Editing a minibinder against a YCII-related domain-containing protein

The target was a YCII-related domain-containing protein from Actinomycetes.

Target sequence: MQYLVSVIDDKNNPGSTDRQPAISEFNERLIADGYWVFAGGLADTTTATVIDNRGEQAVFSDGPFVESKEYLAGVWVWEAPDLDVALALAAEASKICDRKIEVRPFQ

Starting binder sequence: SEREEDEEVLAELLEEFFELYDSPDFDYVEMQRVANLVFLYLRRIGDPEAKELMEEVAPLYFDYENRYYAALANQ

Folding the sequences together gives this model.
């Protein structure tokens, strides 16, 4: 089963590059063990655009769809046998990244 | 065959990967795109040779990423 695994950051404590070597080691383990499907860091929330075309005309708005102190800094997609495995990996990821992690199953 | 098509795409992606890796300049957005596709196709192929190649390429990608973030920190 696949899971969206989101790294959540805080505007008052933005991510630090000094954790990147430990994150890279974790990613290498994810690949070696067959869990890793995709990962990507996200640009700042100021680069986001919201498109709403449910009405007669499309509306394009700058910024994230919701104003929040917390935001997505990056995402993974993992392939894991079940949610219990994904949550155990996410607990490790949370410690390594020093950030909240949200695990959300696809489907 | 689907496997032969996957192997052709992978070969092109690996060429792009090493061209980016060997470049004196970082293009992290493009490298992230290319590396994710390399790993996607290696997982789809999934045989022992593909697994071995994934374990060879993954450290190079994460080395590239580490160097990129270190360069950002020095700005």
């Amino acid at each position: 089963m696949q899971y969206l695994v989101s790294v959540i950051d805080d505007k008052n404590n933005p991510g630090s590059t000094d954790r990147q070597p430990a994150i890279s080691e974790f990613n290498e383990r994810l690949i070696a063990d067959g869990y890793w499907v995709f990962a990507g860091g996200l640009a700042d929330t100021t680069t986001a655009t919201v498109i709403d075309n449910r009405g007669e005309q499309a509306v394009f708005s700058d910024g994230p769809f919701v104003e929040s102190k917390e935001y997505l800094a990056g995402v993974w997609v993992w392939e894991a046998p079940d949610l219990d495995v994904a949550l155990a990996l996410a607990a490790e990821a949370s410690k390594i990244c020093d950030r909240k992690i949200e695990v959300r199953p696809f489907q | 065959s689907e496997r032969e098509e996957d192997e052709e795409v992978l070969a092109e992606l690996l060429e792009e990967f090493f061209e980016l890796y060997d470049s004196p300049d970082f293009d992290y957005v493009e490298m992230q795109r290319v590396a994710n596709l390399v790993f996607l196709y290696l997982r789809r192929i999934g045989d022992p040779e593909a697994k071995e190649l994934m374990e060879e390429v993954a450290p190079l990608y994460f080395d590239y990423e580490n160097r990129y973030y270190a360069a950002l920190a020095n700005q």

Binding was never measured; every structure and outcome described here came from computational prediction.

The first candidate carried p.Ala58Tyr in the binder's third helix, where alanine rested against target Ile31. With this edit made, binding was predicted to be far poorer than for the starting design, which remained the template, the best design so far. No reliable bound arrangement emerged. A large aromatic ring probably could not fit where a methyl group had sufficed.

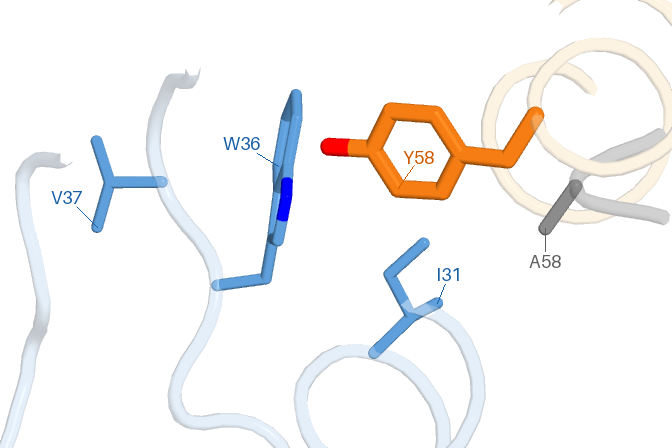
Binder p.Ala58Tyr near target Ile31, Trp36 and Val37, with the old side chain gray, the new one orange and target residues blue. The close-ups each come from a single predicted structure, whose polar contacts are dashed; a bond that most other predictions lack is treated as absent in the text.

The edit p.Phe39Leu replaced a ring in the second helix that lay against target Ile31 and Trp36. The sequence containing it was predicted to bind far more tightly and became the template. Leucine kept both partners, while binder Arg43 gained contact with target Glu79, and binder Pro59 with target Glu28. The smaller hydrophobic side chain may have let the helices settle closer.

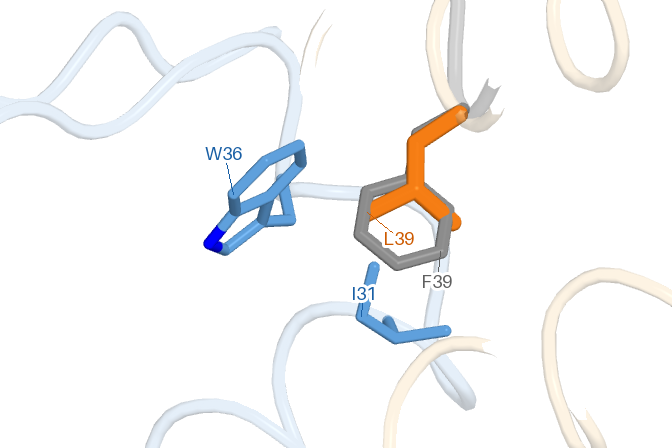
Binder p.Phe39Leu beside target Ile31 and Trp36.

Next came p.Glu2Gln + p.Asn36Gln. Binder Glu2, in the first helix, had no lasting target contact; binder Asn36, in the second, touched target Phe38 and hydrogen-bonded to the backbone of target Ala39. Relative to the template, the pair greatly weakened the modelled association. Gln2 remained uninvolved, and Gln36 kept the old contacts and added target Trp36. However, binder Gln32 lost its packing on target Gly40 and its backbone bond to target Gly41, and binder Leu39 left target Ile31. This suggested, without isolating, a problem at position 36.

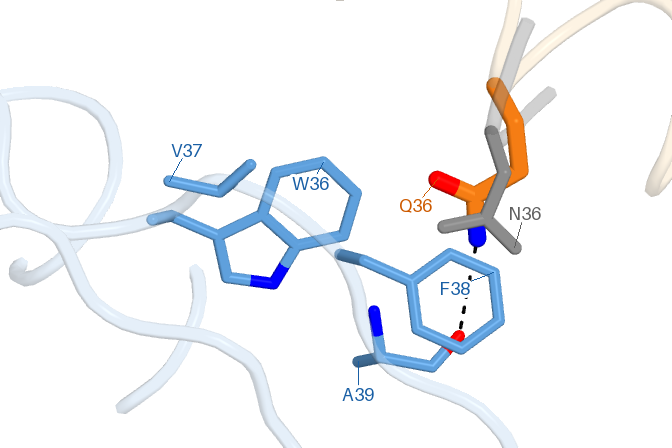
Binder p.Asn36Gln with target Trp36, Val37, Phe38 and Ala39.

The edit p.Glu55Lys reversed the charge of a third-helix residue that only grazed target Ile31 and Ala32. Grafting it onto the template greatly loosened the predicted grip. Lysine brushed target Ala32 alone, a change in contacts too small to explain the loss.

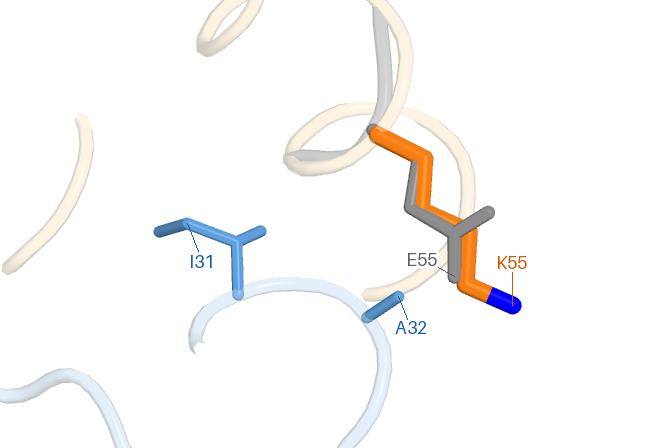
Binder p.Glu55Lys near target Ile31 and Ala32.

Farther along that helix, p.Tyr69Arg replaced a tyrosine lying against target Thr17 and Gln20. This binder was expected to bind far less avidly than the template. Arginine retained only target Gln20, and binder Phe62 lost target Ser24. The long, charged side chain may have disturbed how the helix sat.

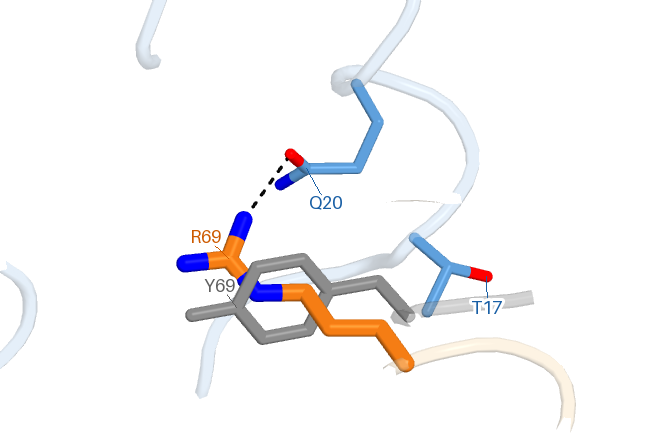
Binder p.Tyr69Arg beside target Thr17 and Gln20.

The edit p.Pro59Lys changed a third-helix proline that rested on target Glu28. With it, binding was likely to be better, and this candidate became the template. Lysine only skimmed that glutamate, and binder Phe62 lost target Ile31, so added packing did not explain the gain. Proline lacks the backbone hydrogen used in helical bonding, and replacing it may have steadied the helix; a positive charge near the glutamate may also have helped.

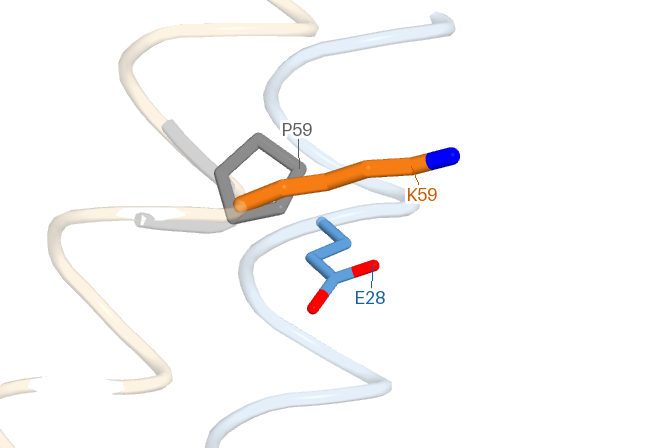
Binder p.Pro59Lys next to target Glu28.

The following candidate carried p.Asn36Gln alone, lengthening the side chain that met target Phe38 and the Ala39 backbone. Relative to the new template, it sharply weakened the computed association. Glutamine again kept both contacts and reached target Trp36, while binder Gln32 again lost target Gly40 and Gly41. Binder Phe62 traded target Trp36 for Ile31. One extra methylene apparently sufficed to push the neighboring helical turn away from the target's strand.

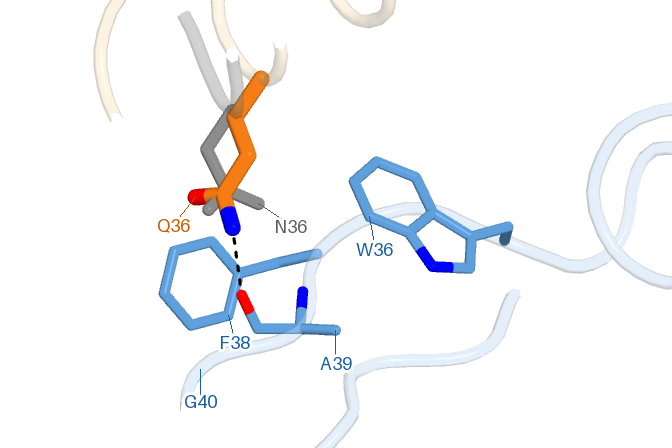
Binder p.Asn36Gln with target Trp36, Phe38, Ala39 and Gly40.

The edit p.Asn36Phe put a ring in place of the same amide, the partner of target Phe38 and Ala39. The sequence containing it bound far more loosely in the prediction. Phenylalanine touched only target Trp36, which binder Phe62 lost, and binder Gln32 again left both target glycines. The ring could not supply the hydrogen bond and was probably too bulky as well.

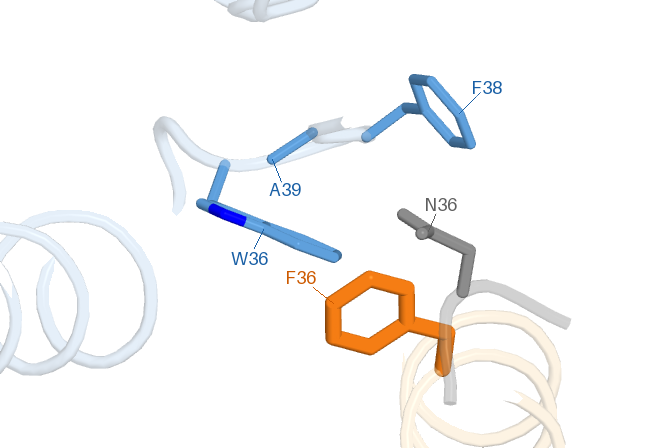
Binder p.Asn36Phe near target Trp36, Phe38 and Ala39.

In the third helix, p.Phe62Ile replaced a ring that spanned target Ser24, Asn27, Glu28 and Trp36. Grafted onto the template, it was predicted to loosen the grip severely. The binder could not be placed with confidence, leaving its new contacts unknown. A shorter, branched side chain probably could not cover the target's helix as the flat ring had.

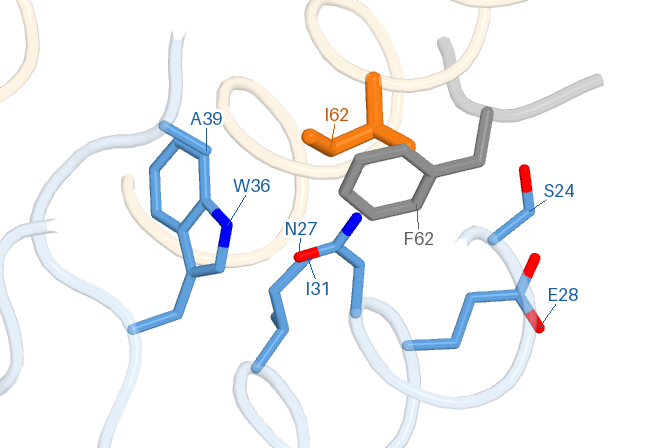
Binder p.Phe62Ile among target Ser24, Asn27, Glu28, Ile31, Trp36 and Ala39.

The edit p.Leu39Asp introduced an acid where leucine met target Ile31 and Trp36. The resulting binder was expected to bind much less avidly than the template, and no dependable complex was obtained. Aspartate resembles leucine in outline, so the likely cost was stripping water from a charge to set it against nonpolar side chains.

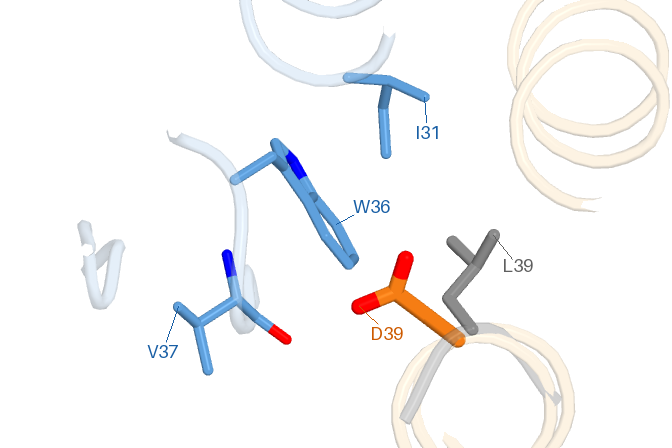
Binder p.Leu39Asp, overlaid on the template's pose, with target Ile31, Trp36 and Val37.

Another candidate carried p.Glu55Val, at a glutamate that in this template leaned on target Ala32. With this edit, binding was likely to be far poorer. Valine kept the contact, and binder Phe62 gained target Ile31, but binder Leu39 lost that isoleucine and binder Arg43 lost target Val37. Valine's modest tendency to form helices may have contributed, though the contacts gave no clear cause.

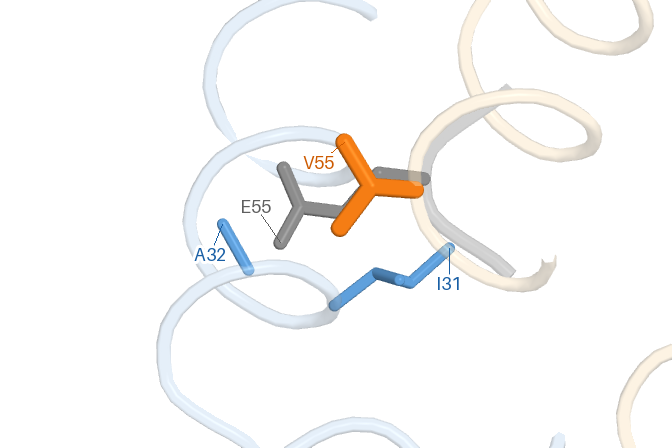
Binder p.Glu55Val beside target Ile31 and Ala32.

The pair p.Arg43Val + p.Glu55Thr altered the second and third helices. Binder Arg43 had hydrogen-bonded to the target backbone at Gly34 and Trp36 and touched target Val37, while binder Glu55 met target Ala32. The sequence containing both edits was predicted to bind far more loosely, with no trustworthy placement. Valine could not reproduce arginine's reach or hydrogen bonds, but position 55 had also proved sensitive, so either edit could have been responsible.

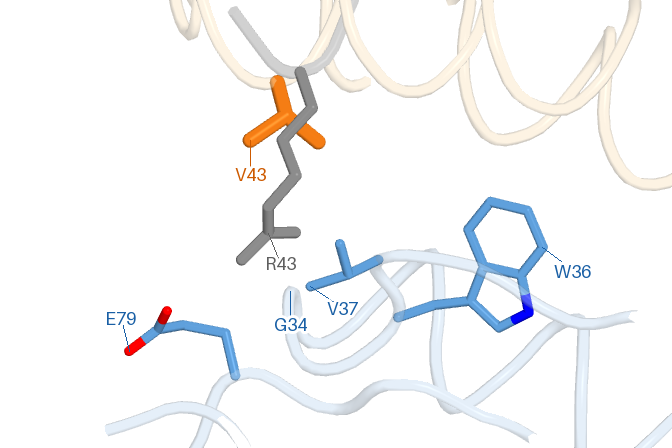
Binder p.Arg43Val with target Gly34, Trp36, Val37 and Glu79.

In p.Glu55Phe + p.Glu65Thr, the first glutamate had contacted target Ala32, and the second, also in the third helix, had packed against and hydrogen-bonded to target Gln20. Relative to the template, the pair left the predicted association about the same and was not kept. Phenylalanine covered target Ile31 and Ala32, threonine touched target Gln20 without the bond, and binder Arg43 lost target Val37. Added packing may have offset the losses; in this combination, at least, position 55 did not need an acid.

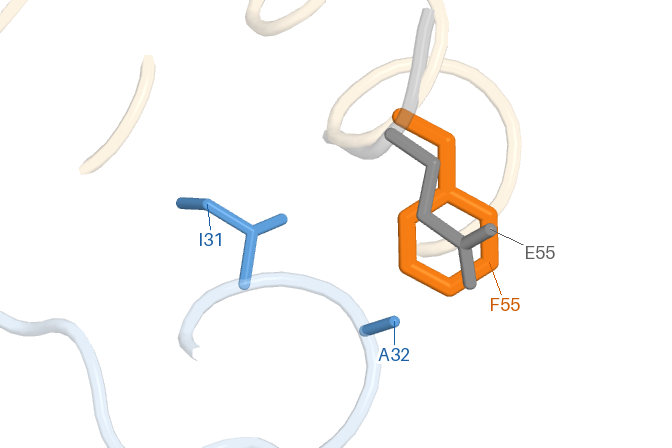
Binder p.Glu55Phe near target Ile31 and Ala32.

The candidate p.Lys59Pro + p.Asn66Asp restored proline where lysine grazed target Glu28 and replaced a third-helix asparagine hydrogen-bonded to target Ser24. Grafting both onto the template loosened its modelled grip. Proline again rested on target Glu28, aspartate kept the serine bond and added target Gln20, and binder Phe62 regained target Ile31. Undoing the earlier gain at position 59 could have accounted for the decline, leaving aspartate's own effect uncertain.

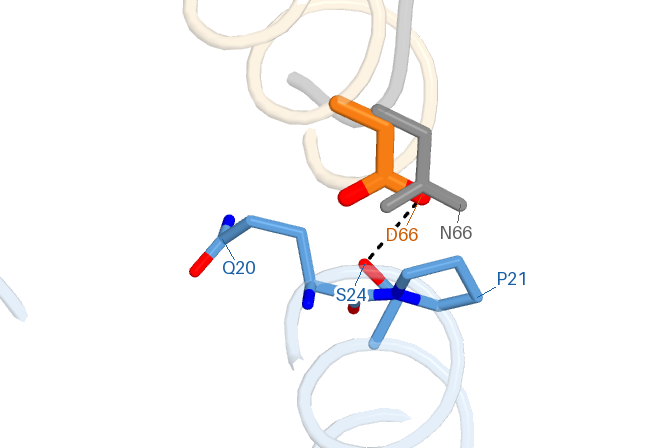
Binder p.Asn66Asp with target Gln20, Pro21 and Ser24.

The pair p.Phe62Leu + p.Tyr69Leu exchanged two rings, the first lying on target Ser24, Asn27, Glu28 and Trp36, the second on target Gln20. This binder was expected to bind far less avidly than the template. Its position on the target was unresolved. Lost aromatic surface was a plausible cause, although the pair could not show which site mattered.

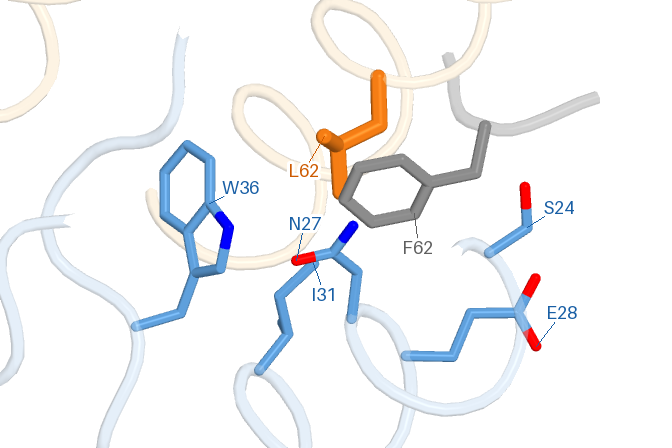
Binder p.Phe62Leu among target Ser24, Asn27, Glu28, Ile31 and Trp36.

Then p.Phe62Leu was made alone, at the ring covering target Ser24, Asn27, Glu28 and Trp36. With only this change, binding was still likely to be far poorer, and again no convincing complex formed. Since neither leucine nor isoleucine could substitute, the site seemed to require a broad, flat shape beyond simple hydrophobicity.

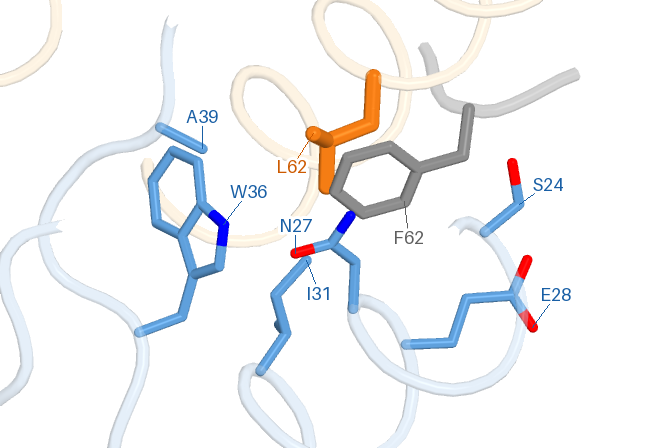
Binder p.Phe62Leu with target Ser24, Asn27, Glu28, Ile31, Trp36 and Ala39.

The pair p.Glu65Val + p.Tyr69Ser changed two residues a helical turn apart, both touching target Gln20, with the glutamate also hydrogen-bonded to it. The sequence containing them was predicted to bind more tightly and became the template. Both new residues touched that glutamine without the bond. Binder Leu39, Arg43 and Phe62 lost target Ile31, Val37 and Trp36, respectively. Smaller side chains may have fitted this end more easily, but the contacts did not explain the gain, and neither edit could be credited alone.

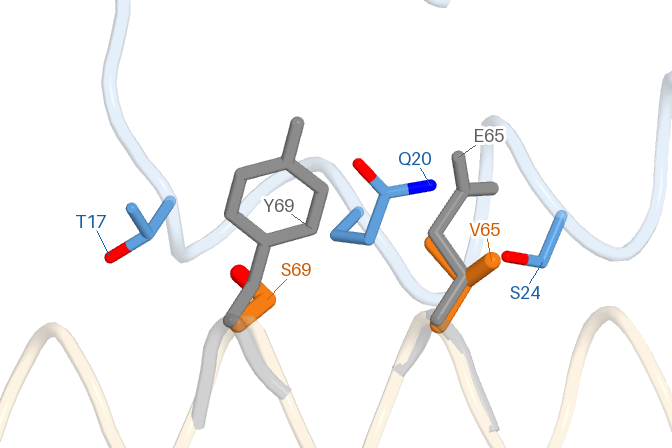
Binder p.Glu65Val + p.Tyr69Ser near target Thr17, Gln20 and Ser24.

In p.Asn36Tyr + p.Phe62Tyr, the asparagine had engaged target Phe38 and the Ala39 backbone, and the phenylalanine target Ser24, Asn27 and Glu28. Relative to the template, the pair greatly weakened the predicted association. Binder Tyr62 kept the same partners, whereas binder Tyr36 lay on target Trp36, Ala39 and Gly40 without the backbone bond. Binder Arg43 regained target Val37, but binder Gln32 lost its bond to target Gly41. This echoed the other enlargements at position 36, making that the likelier cause, though the edits were not separated.

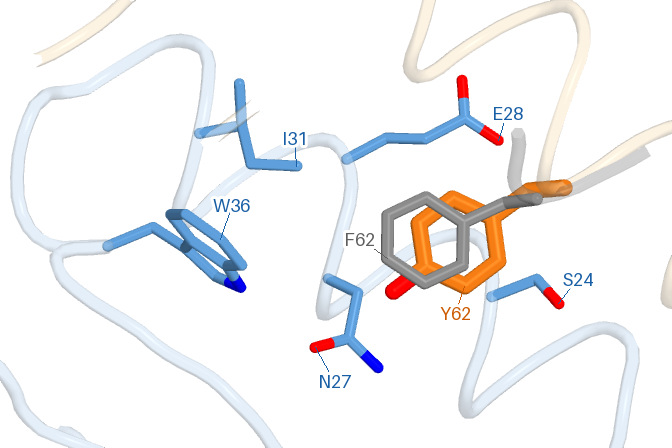
Binder p.Phe62Tyr among target Ser24, Asn27, Glu28, Ile31 and Trp36.

The edit p.Asn66Ile replaced the amide hydrogen-bonded to target Ser24. Grafting it onto the template greatly loosened the computed grip. Isoleucine touched target Gln20, Pro21 and Ser24, and binder Phe62 regained target Ile31, but the hydrogen bond was gone. Extra nonpolar contact apparently did not compensate for depriving the serine hydroxyl of its partner.

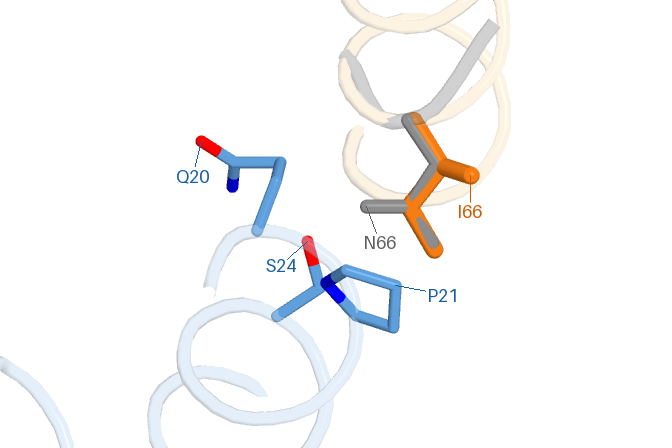
Binder p.Asn66Ile beside target Gln20, Pro21 and Ser24.

The best design overall carried p.Phe39Leu + p.Pro59Lys + p.Glu65Val + p.Tyr69Ser. It had a confidently modelled interface and was predicted to bind far better than the start.

Final binder sequence: SEREEDEEVLAELLEEFFELYDSPDFDYVEMQRVANLVLLYLRRIGDPEAKELMEEVAKLYFDYVNRYSAALANQ

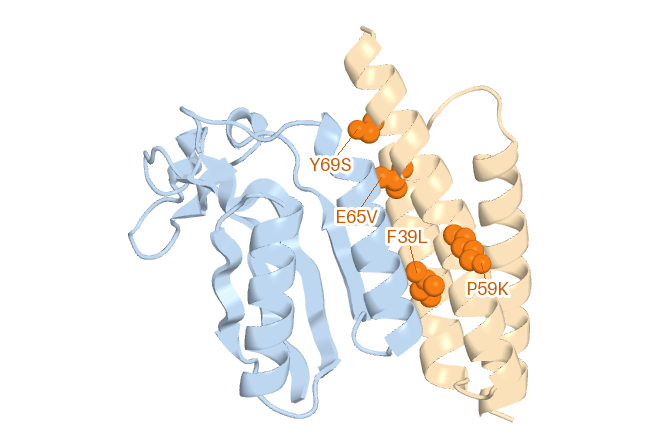
The whole final complex, with the target pale blue, the binder pale orange and side chains that differ from the start as orange spheres.

Taken together, the predictions favored a second helix that hydrogen-bonded to the target's backbone: binder Gln32 to target Gly41, binder Asn36 to target Ala39, and binder Arg43 to target Gly34 and Trp36. In the final design, that arginine also formed a salt bridge with target Glu79. Binder position 36 favored a short amide, since every larger replacement cost the Gly41 bond. Position 39 favored a medium-sized hydrophobic residue against target Trp36, with leucine preferred to a ring or an acid.

On the binder's third helix, the predictions favored a small Ala58, sharing target Ile31 with binder Met54, an aromatic Phe62 across the target's helix, and a hydrogen-bonding residue at 66 for target Ser24. They preferred lysine to proline at 59, and valine with serine at 65 and 69 around target Gln20. They argued against tyrosine at 58, aliphatic replacements at 62 and 66, arginine at 69, and lysine or valine at 55. Added contacts alone were a poor guide to predicted binding; side-chain fit and preserved bonds to the target's backbone appeared to matter more.